Substitutions in an antibody Fv against bone morphogenetic protein 3

The target was human bone morphogenetic protein 3: QWIEPRNCARRYLKVDFADIGWSEWIISPKSFDAYYCSGACQFPMPKSLKPSNHATIQSIVRAVGVVPGIPEPCCVPEKMSSLSILFFDENKNVVLKVYPNMTVESCACR

The starting Fv, with its heavy chain (HC) and light chain (LC) each numbered sequentially, was: VH: QVQLVQSGAEVKKPGASVKVSCKASGYTLLLAVVNWMRQAPGQGLEWMGWIQPFLGRTTYADKFQGRVTFTLDTSISTAYMELSRLRSDDTAVYYCARNLRRRSDGKMESIWGQGTLVTVSS VL: DVVMTQSPLSLPVTLGQPASISCRSSQSNLNEYGNTYLHWYLQKPGQSPQLLIYEVSNRASGVPDRFSGSGSGTDFTLKISRVEAEDVGVYYCMQILYARKTFGQGTKLEIK

Predicted starting complex, target first:
Amino acid sequence: QWIEPRNCARRYLKVDFADIGWSEWIISPKSFDAYYCSGACQFPMPKSLKPSNHATIQSIVRAVGVVPGIPEPCCVPEKMSSLSILFFDENKNVVLKVYPNMTVESCACR
Amino acid sequence: QVQLVQSGAEVKKPGASVKVSCKASGYTLLLAVVNWMRQAPGQGLEWMGWIQPFLGRTTYADKFQGRVTFTLDTSISTAYMELSRLRSDDTAVYYCARNLRRRSDGKMESIWGQGTLVTVSS
Amino acid sequence: DVVMTQSPLSLPVTLGQPASISCRSSQSNLNEYGNTYLHWYLQKPGQSPQLLIYEVSNRASGVPDRFSGSGSGTDFTLKISRVEAEDVGVYYCMQILYARKTFGQGTKLEIK
């Protein structure tokens, strides 16, 4: 029985710092929405999958079938945003530090 | 099944150093904050500090600042505690422990190593 | 420096009777964001400590409901509604403040 694969998209993932044992050193936040990318980048790729020119060519070559073993393009983060984390340093001072690339804003086939 | 397995008992002379290892099975230490505690014979628990793998940061209890060093070797999922300039009152069981982490049942759990006896005698 | 003071230090109890252990902190563990990091551990004879109660009142996985925790500010209490033989050991409170951990002196619970 045939089942259609899910298309490349941003999927919800909430990271709760207690789940990974970090909650006791982080003042704020206690969780954040990280998201992740998953899904197929199948030929023909609609514009909504945001293919690069390379991914488009790779997908076409695979679909034509003249070169064996060519994989589909990958569903990966396109835009990402930062997360500010508040914690205590070694000297009992409150520190706010910005960590880049903590949240996926959009996904693309690459 | 997650376990923390510590190195074996050690006997040291005053003035020497000791390095205790703590190896995680089933999980990488990259995901864990590792604490070190000690317990002198017949005495209570004493926190020595912790090391967090995400930032590579250490915090040492004031009493041990300058004598203790925590390190991680993530390639073998092992944390180390090294205590220098040993004195007889450093005789204790040394424990590693992971910070509290939520289980699948929604409740928090604590995982401790089995302890390492370090005896400092002349 | 935070000091955690437990009372009593020795607690002989008759099987089936209640027990209560007090823990007082020299500084409040309520941080600016309302988190309370006060935990209770039991160290049974010959074993490593095990978590009983986390964040004042939450039972850890596998802990019987005869154990309960309460308190706020600087004063905290662990109660055992009906002591069983397996409850023998040393009980420790532990506070996290400024990302530093402080244990109480321990309370040795024994069956008399």
């Amino acid at each position: 029985q045939w089942i259609e694969p899910r298309n490349c998209a941003r999927r919800y993932l909430k990271v709760d710092f207690a789940d990974i044992g970090w909650s006791e050193w982080i003042i704020s936040p206690k969780s954040f929405d990280a998201y992740y990318c998953s899904g197929a980048c199948q030929f023909p790729m609609p514009k909504s999958l945001k293919p690069s020119n390379h991914a488009t060519i790779q997908s076409i070559v695979r679909a034509v079938g003249v070169v064996p073993g060519i994989p589909e393009p990958c569903c990966v983060p396109e835009k990402m945003s930062s997360l500010s984390i508040l914690f205590f340093d070694e000297n009992k001072n409150v520190v706010l530090k910005v960590y880049p690339n903590m949240t996926v804003e959009s996904c693309a086939c690459r | 099944q997650v376990q923390l397995v510590q190195s074996g008992a050690e006997v040291k002379k005053p003035g020497a150093s000791v390095k205790v290892s703590c190896k995680a099975s089933g999980y990488t230490l990259l995901l864990a904050v590792v604490n070190w505690m000690r317990q002198a014979p017949g005495q209570g628990l004493e926190w020595m500090g912790w090391i967090q793998p995400f930032l590579g940061r250490t915090t040492y209890a004031d009493k041990f600042q300058g004598r203790v060093t925590f390190t991680l070797d993530t390639s073998i999922s092992t944390a180390y505690m090294e205590l220098s300039r040993l004195r007889s009152d450093d005789t204790a069981v040394y424990y590693c422990a992971r910070n509290l982490r939520r289980r699948s049942d929604g409740k928090m759990e604590s995982i401790w190593g089995q302890g390492t006896l370090v005896t400092v005698s002349s | 420096d935070v000091v955690m003071t437990q009372s009593p230090l020795s607690l002989p109890v008759t099987l089936g009777q209640p027990a209560s252990i007090s823990c007082r902190s020299s500084q409040s563990n309520l941080n600016e964001y309302g988190n309370t990091y006060l935990h209770w551990y039991l160290q049974k004879p010959g074993q490593s400590p095990q978590l009983l109660i986390y964040e004042v009142s939450n039972r850890a996985s596998g802990v019987p409901d005869r154990f309960s925790g309460s308190g706020s500010g600087t004063d905290f209490t662990l109660k055992i509604s009906r002591v069983e033989a397996e409850d023998v050991g040393v009980y420790y409170c532990m506070q996290i403040l400024y990302a530093r951990k402080t244990f109480g002196q321990g309370t040795k619970l024994e069956i008399k």

All structures and outcomes here were computed predictions, and none was tested by experiment.

Round 1 tried HC L100G + LC N31Y + LC E32S, and predicted binding was essentially unchanged. Glycine at HC 100 gave up the leucine's packing against target E24, while HC N99 gained a hydrogen bond to that glutamate, perhaps in compensation. LC Y31 made no lasting contact and LC S32 only grazed target I27. The starting Fv remained the working design.

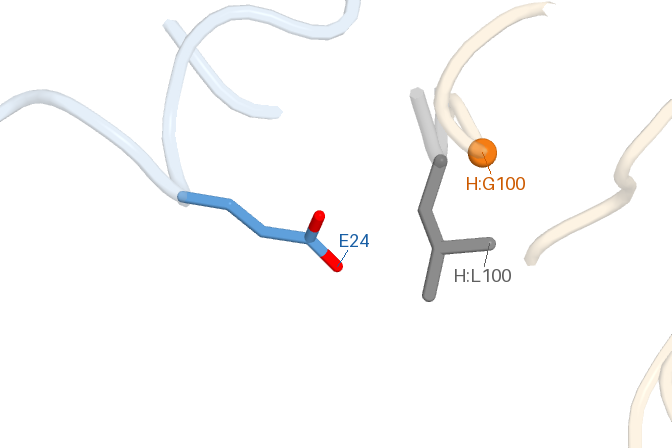
HC L100G is shown beside target E24, with the old side chain gray, the new one orange and the target blue. Throughout, dashed lines are the polar contacts of just the one model drawn; the description keeps to bonds found in a majority of the models.

In round 2, HC P53R + HC L100G + LC A99S was predicted to stabilize the complex. LC 99, in CDR-L3, went from brushing target F88 to packing against target W25. HC R53 made no steady contact, but HC L31, Q52 and L55 all settled against target W22. Better coverage of these tryptophans may have outweighed the packing lost at HC 100, though no single substitution could be credited. All three entered the working design.

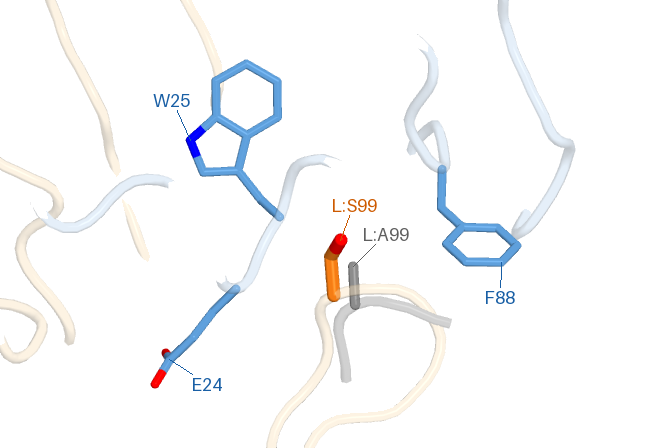
LC A99S is shown with target E24, W25 and F88.

With HC R101E + LC Y33L + LC N35Y in round 3, the modelled interface deteriorated. HC E101 kept contact with target I20 but not D19, and neighbouring HC R102 lost its salt bridge to target D16 and shifted its backbone hydrogen bond from target A18 to D19. A carboxylate plausibly suited this acidic patch poorly. LC L33 still lay against target I27 and LC Y35 reached target K30, but the set was dropped.

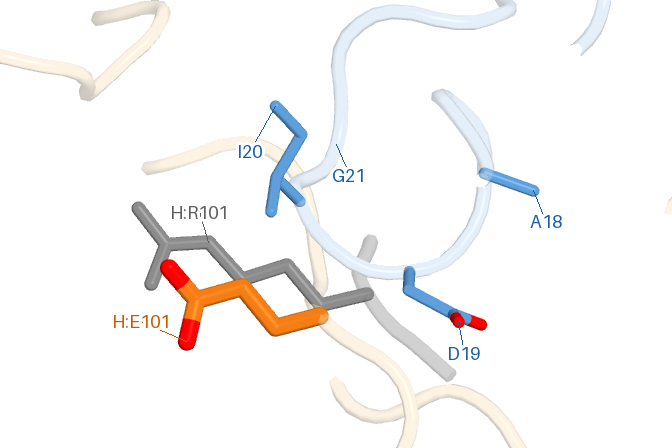
HC R101E is shown with target A18, D19, I20 and G21.

Round 4 introduced HC R101E + HC R102N + LC R100W, which was expected to give a much weaker binder. HC E101 put negative charge beside target D19, and HC N102 lost the arginine's salt bridges to target D16 and D19 along with its backbone bond to A18. LC W100 traded a hydrogen bond to the target E90 backbone for packing on K92. Stripping positive charge from this part of CDR-H3 probably contributed, and nothing was kept.

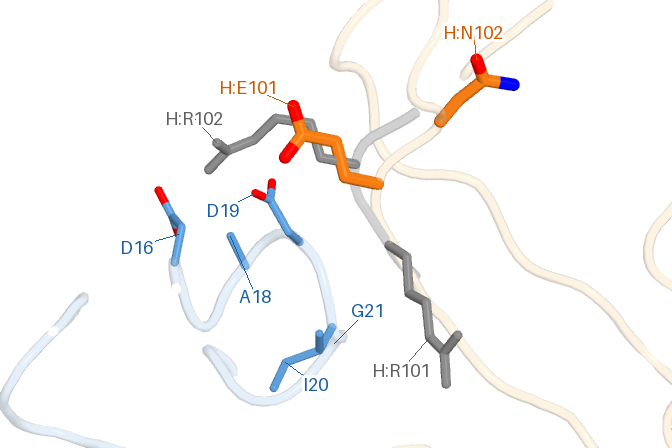
HC R101E + HC R102N is shown with target D16, A18, D19, I20 and G21.

Round 5, HC Q52L + HC R57T, was predicted to destabilize the complex severely. In CDR-H2, leucine packed against target W22 much as glutamine had. HC R57, however, had lain across target W25 and F87 and hydrogen bonded to the F88 backbone, whereas threonine scarcely reached W25. A short polar side chain seemed a poor cover for this aromatic surface, and the pair was discarded.

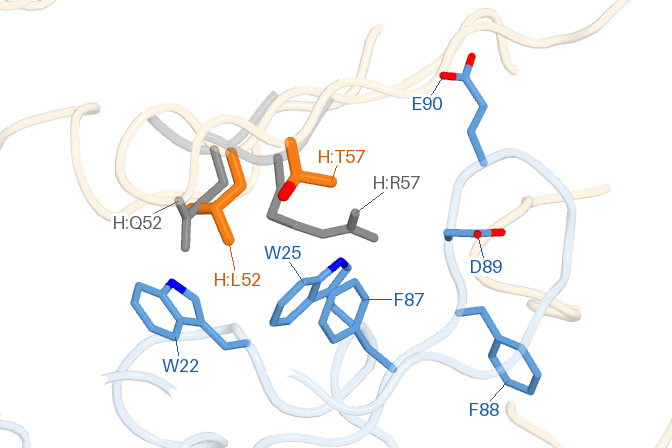
HC Q52L + HC R57T is shown with target W22, W25 and F87 through E90.

The substitutions in round 6 were HC L55I + HC R101I + HC R102Y, and the modelled interface deteriorated sharply. Both isoleucines preserved the packing partners of the residues they replaced. HC Y102 still touched target A18, but without the backbone hydrogen bond or the salt bridges to target D16 and D19. This pointed to the loss of HC R102 as the likeliest cause. The working design stayed as it was.

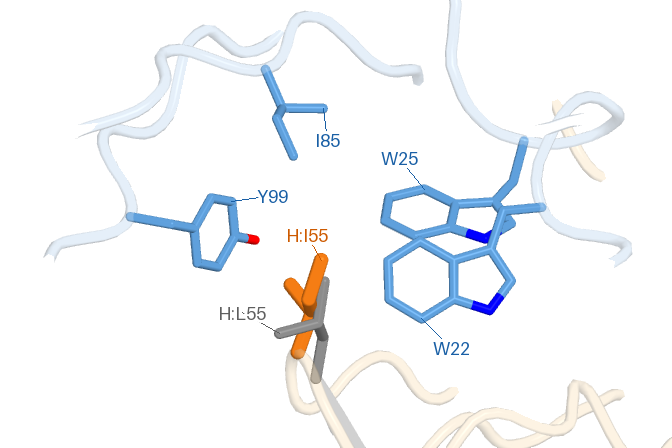
HC L55I is shown with target W22, W25, I85 and Y99.

Round 7 tested HC Q52L + HC R57I, and a slightly stronger binder was expected. HC L52 now spanned target W22 and W25, while HC I57 held on to W25 despite losing the arginine's contacts with target F87 and F88. Only HC 57 differed from round 5, so isoleucine was clearly preferred to threonine here, presumably because its larger nonpolar surface suited the tryptophan ring. The pair was carried forward.

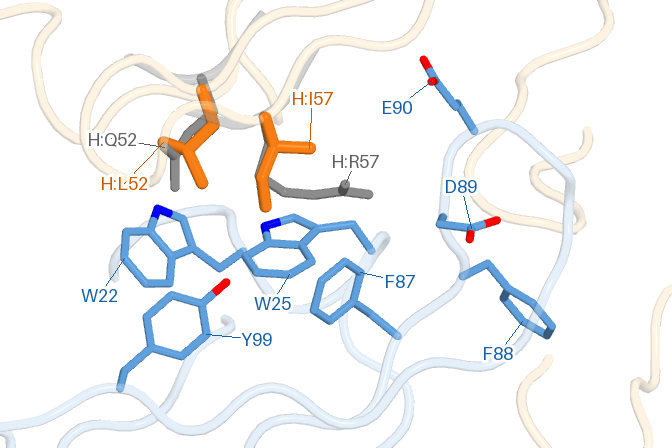
HC Q52L + HC R57I is shown with target W22, W25, F87 through E90, and Y99.

In round 8, HC L52Y + HC R102F was predicted to destabilize the complex greatly. The Fv could not be placed reliably on the target, so there were no new contacts to interpret. Phenylalanine could not have replaced the arginine's salt bridges, and tyrosine may have crowded target W22 and W25, but these were chemical inferences only. Neither substitution was retained.

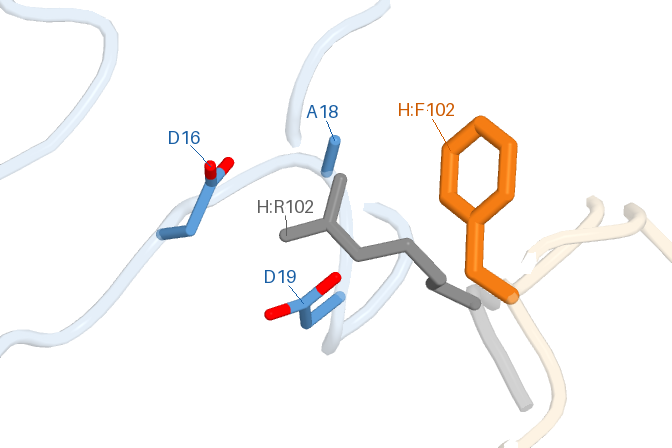
HC R102F is shown with target D16, A18 and D19.

Round 9 combined HC V33Y + HC F54L + LC Y37I, giving a far weaker predicted binder. HC Y33 gained a hydrogen bond to target E24 and packing on W25, and HC L54 stayed against target W22. LC I37, however, lost the tyrosine's hydrogen bonds to target K30 and the S23 backbone, and HC N99 came away from target G21. The losses apparently outweighed the new contacts, and the set was rejected.

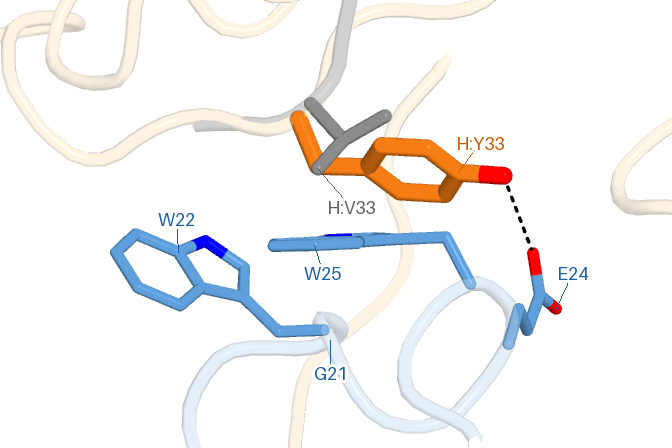
HC V33Y is shown with target G21, W22, E24 and W25.

After HC A32V + HC L52Q + LC N31Y in round 10, the modelled interface worsened. Glutamine at HC 52 only skimmed target W22 and W25, where leucine had packed, and HC L55 also lost W22. HC V32 offered little contact and LC Y31 none that lasted. Looser packing around the tryptophans was a reasonable explanation, and the working design was left alone.

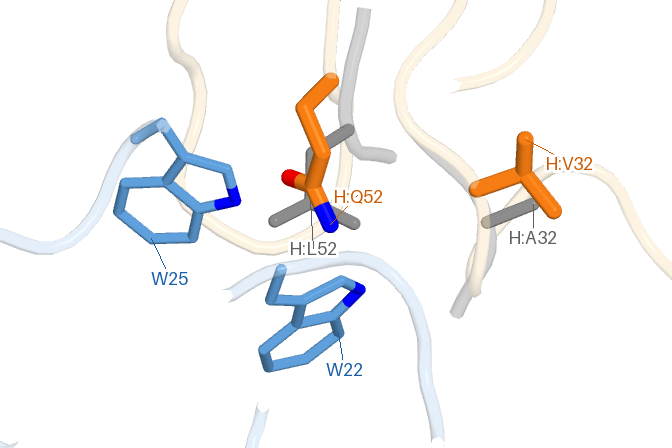
HC A32V + HC L52Q is shown with target W22 and W25.

Round 11 made HC L31M + HC L52W + HC I57M, and the predicted complex was much less stable. HC M31 and W52 kept their predecessors' partners, but HC M57 moved off target W25 toward F87, D89 and E90. HC L55 lost both target tryptophans, which suggested that the bulkier residues had disturbed the fit of CDR-H2. The set was not adopted.

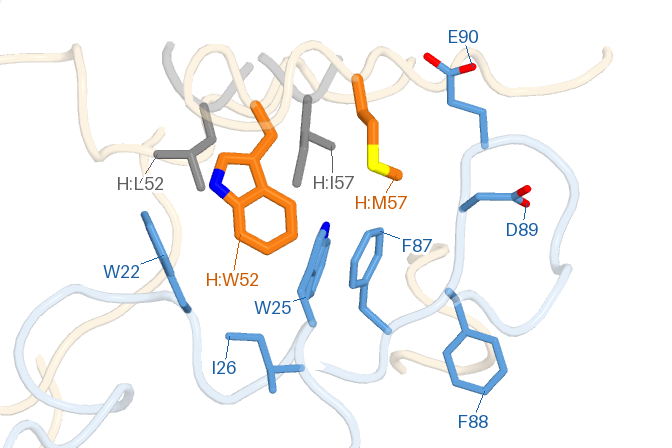
HC L52W + HC I57M is shown with target W22, W25, I26 and F87 through E90.

With HC G56S + LC E32S + LC N35K in round 12, the modelled interface improved slightly. None of the new residues touched the target steadily, and LC 35 lost its faint contact with target I27 and K30. HC I57, next to the new HC serine, gained packing on target F87, but the contacts otherwise left the result unexplained. All three joined the working design.

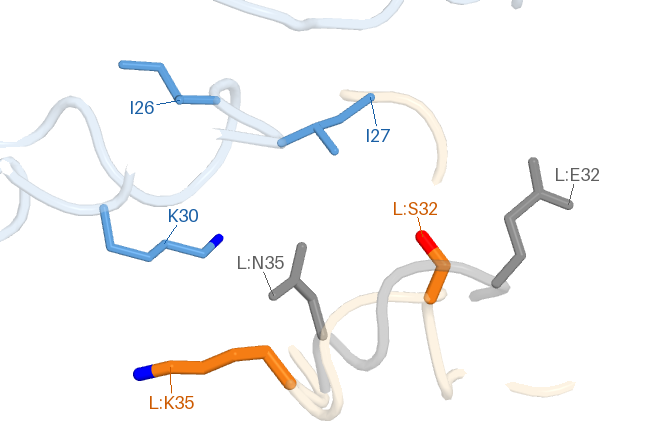
LC E32S + LC N35K is shown with target I26, I27 and K30.

Round 13, HC I57R + HC M108K, left predicted stability about level. Arginine covered target W25 and F87 as isoleucine had, consistent with its long side chain also serving as a packing surface. HC K108 gained contact with target A18, while HC R102 lost its salt bridge to target D16 and moved its backbone bond to D19. The working design did not change.

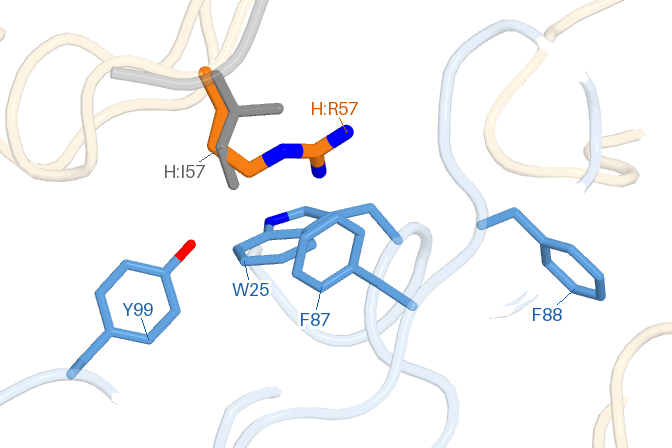
HC I57R is shown with target W25, F87, F88 and Y99.

In round 14, HC G100Y + LC S99G was expected to bind about as well as the working design. HC Y100 found no steady partner, and LC G99 exchanged packing on target W25 for a backbone hydrogen bond with E24. New salt bridges from HC D62 to target K92 and HC R101 to target D19 may have offset the separation of HC N99 from target G21. The pair was set aside.

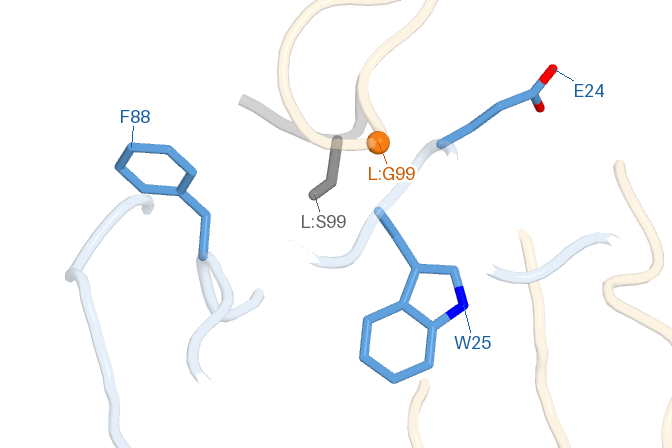
LC S99G is shown with target E24, W25 and F88.

Round 15 tried HC T59N + HC G100Q + LC Y33M, and the modelled interface neither improved nor deteriorated appreciably. HC N59 and Q100 turned marginal contacts into hydrogen bonds, with target E90 and E24 respectively, and LC M33 reached target K30 as well as I27. Against this, HC R101 lost packing on target D19 and LC D1 lost a salt bridge to target K92. These substitutions were not kept.

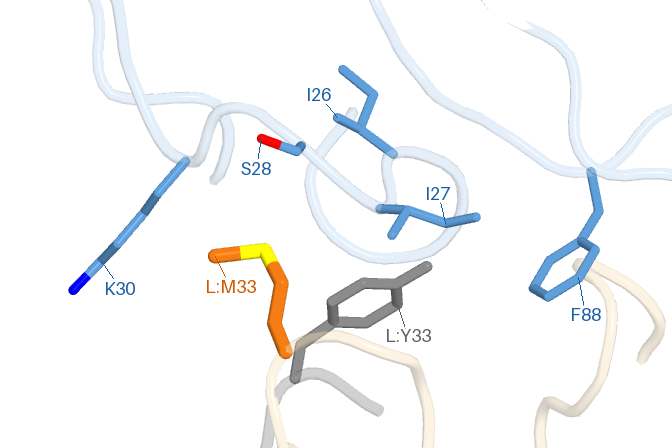
LC Y33M is shown with target I26, I27, S28, K30 and F88.

The best design overall came from round 12 and carried HC Q52L + HC P53R + HC G56S + HC R57I + HC L100G + LC E32S + LC N35K + LC A99S. It was expected to be a much stronger binder than the starting Fv, although its interface was predicted with only moderate confidence.

Its sequence was: VH: QVQLVQSGAEVKKPGASVKVSCKASGYTLLLAVVNWMRQAPGQGLEWMGWILRFLSITTYADKFQGRVTFTLDTSISTAYMELSRLRSDDTAVYYCARNGRRRSDGKMESIWGQGTLVTVSS VL: DVVMTQSPLSLPVTLGQPASISCRSSQSNLNSYGKTYLHWYLQKPGQSPQLLIYEVSNRASGVPDRFSGSGSGTDFTLKISRVEAEDVGVYYCMQILYSRKTFGQGTKLEIK

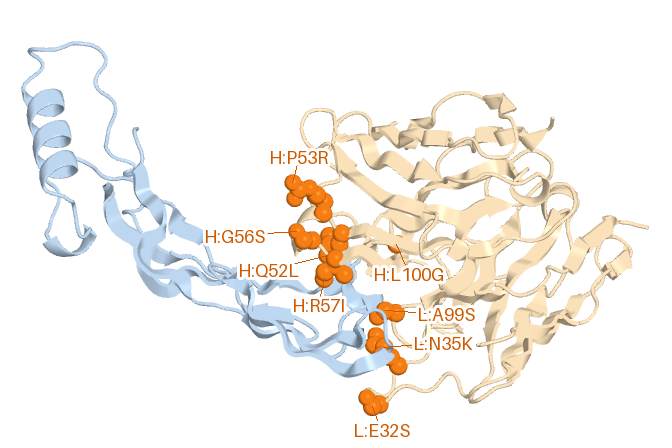
The whole final complex is shown with the target pale blue, the binder pale orange and the substituted side chains as orange spheres.

The predictions favored close nonpolar packing around target W22, W25, F87 and Y99, supplied by HC L31, W50, L52, F54, L55 and I57 together with LC S99. Leucine suited HC 52, and isoleucine or arginine suited HC 57. At the acidic patch of target D16 and D19, they favored arginine at HC 101 and especially HC 102. The best design also kept hydrogen bonds from LC Y37 to the target S23 backbone, LC H39 to target E24 and LC R100 to the target E90 backbone, while HC 100 tolerated varied side chains.

The predictions argued against threonine at HC 57 and, on the evidence of combined substitutions only, against large aromatics at HC 52, glutamate at HC 101, and replacing HC R102 or LC Y37. They favored a snug fit on the target's tryptophans and complementary charge at its aspartates over simply adding contacts.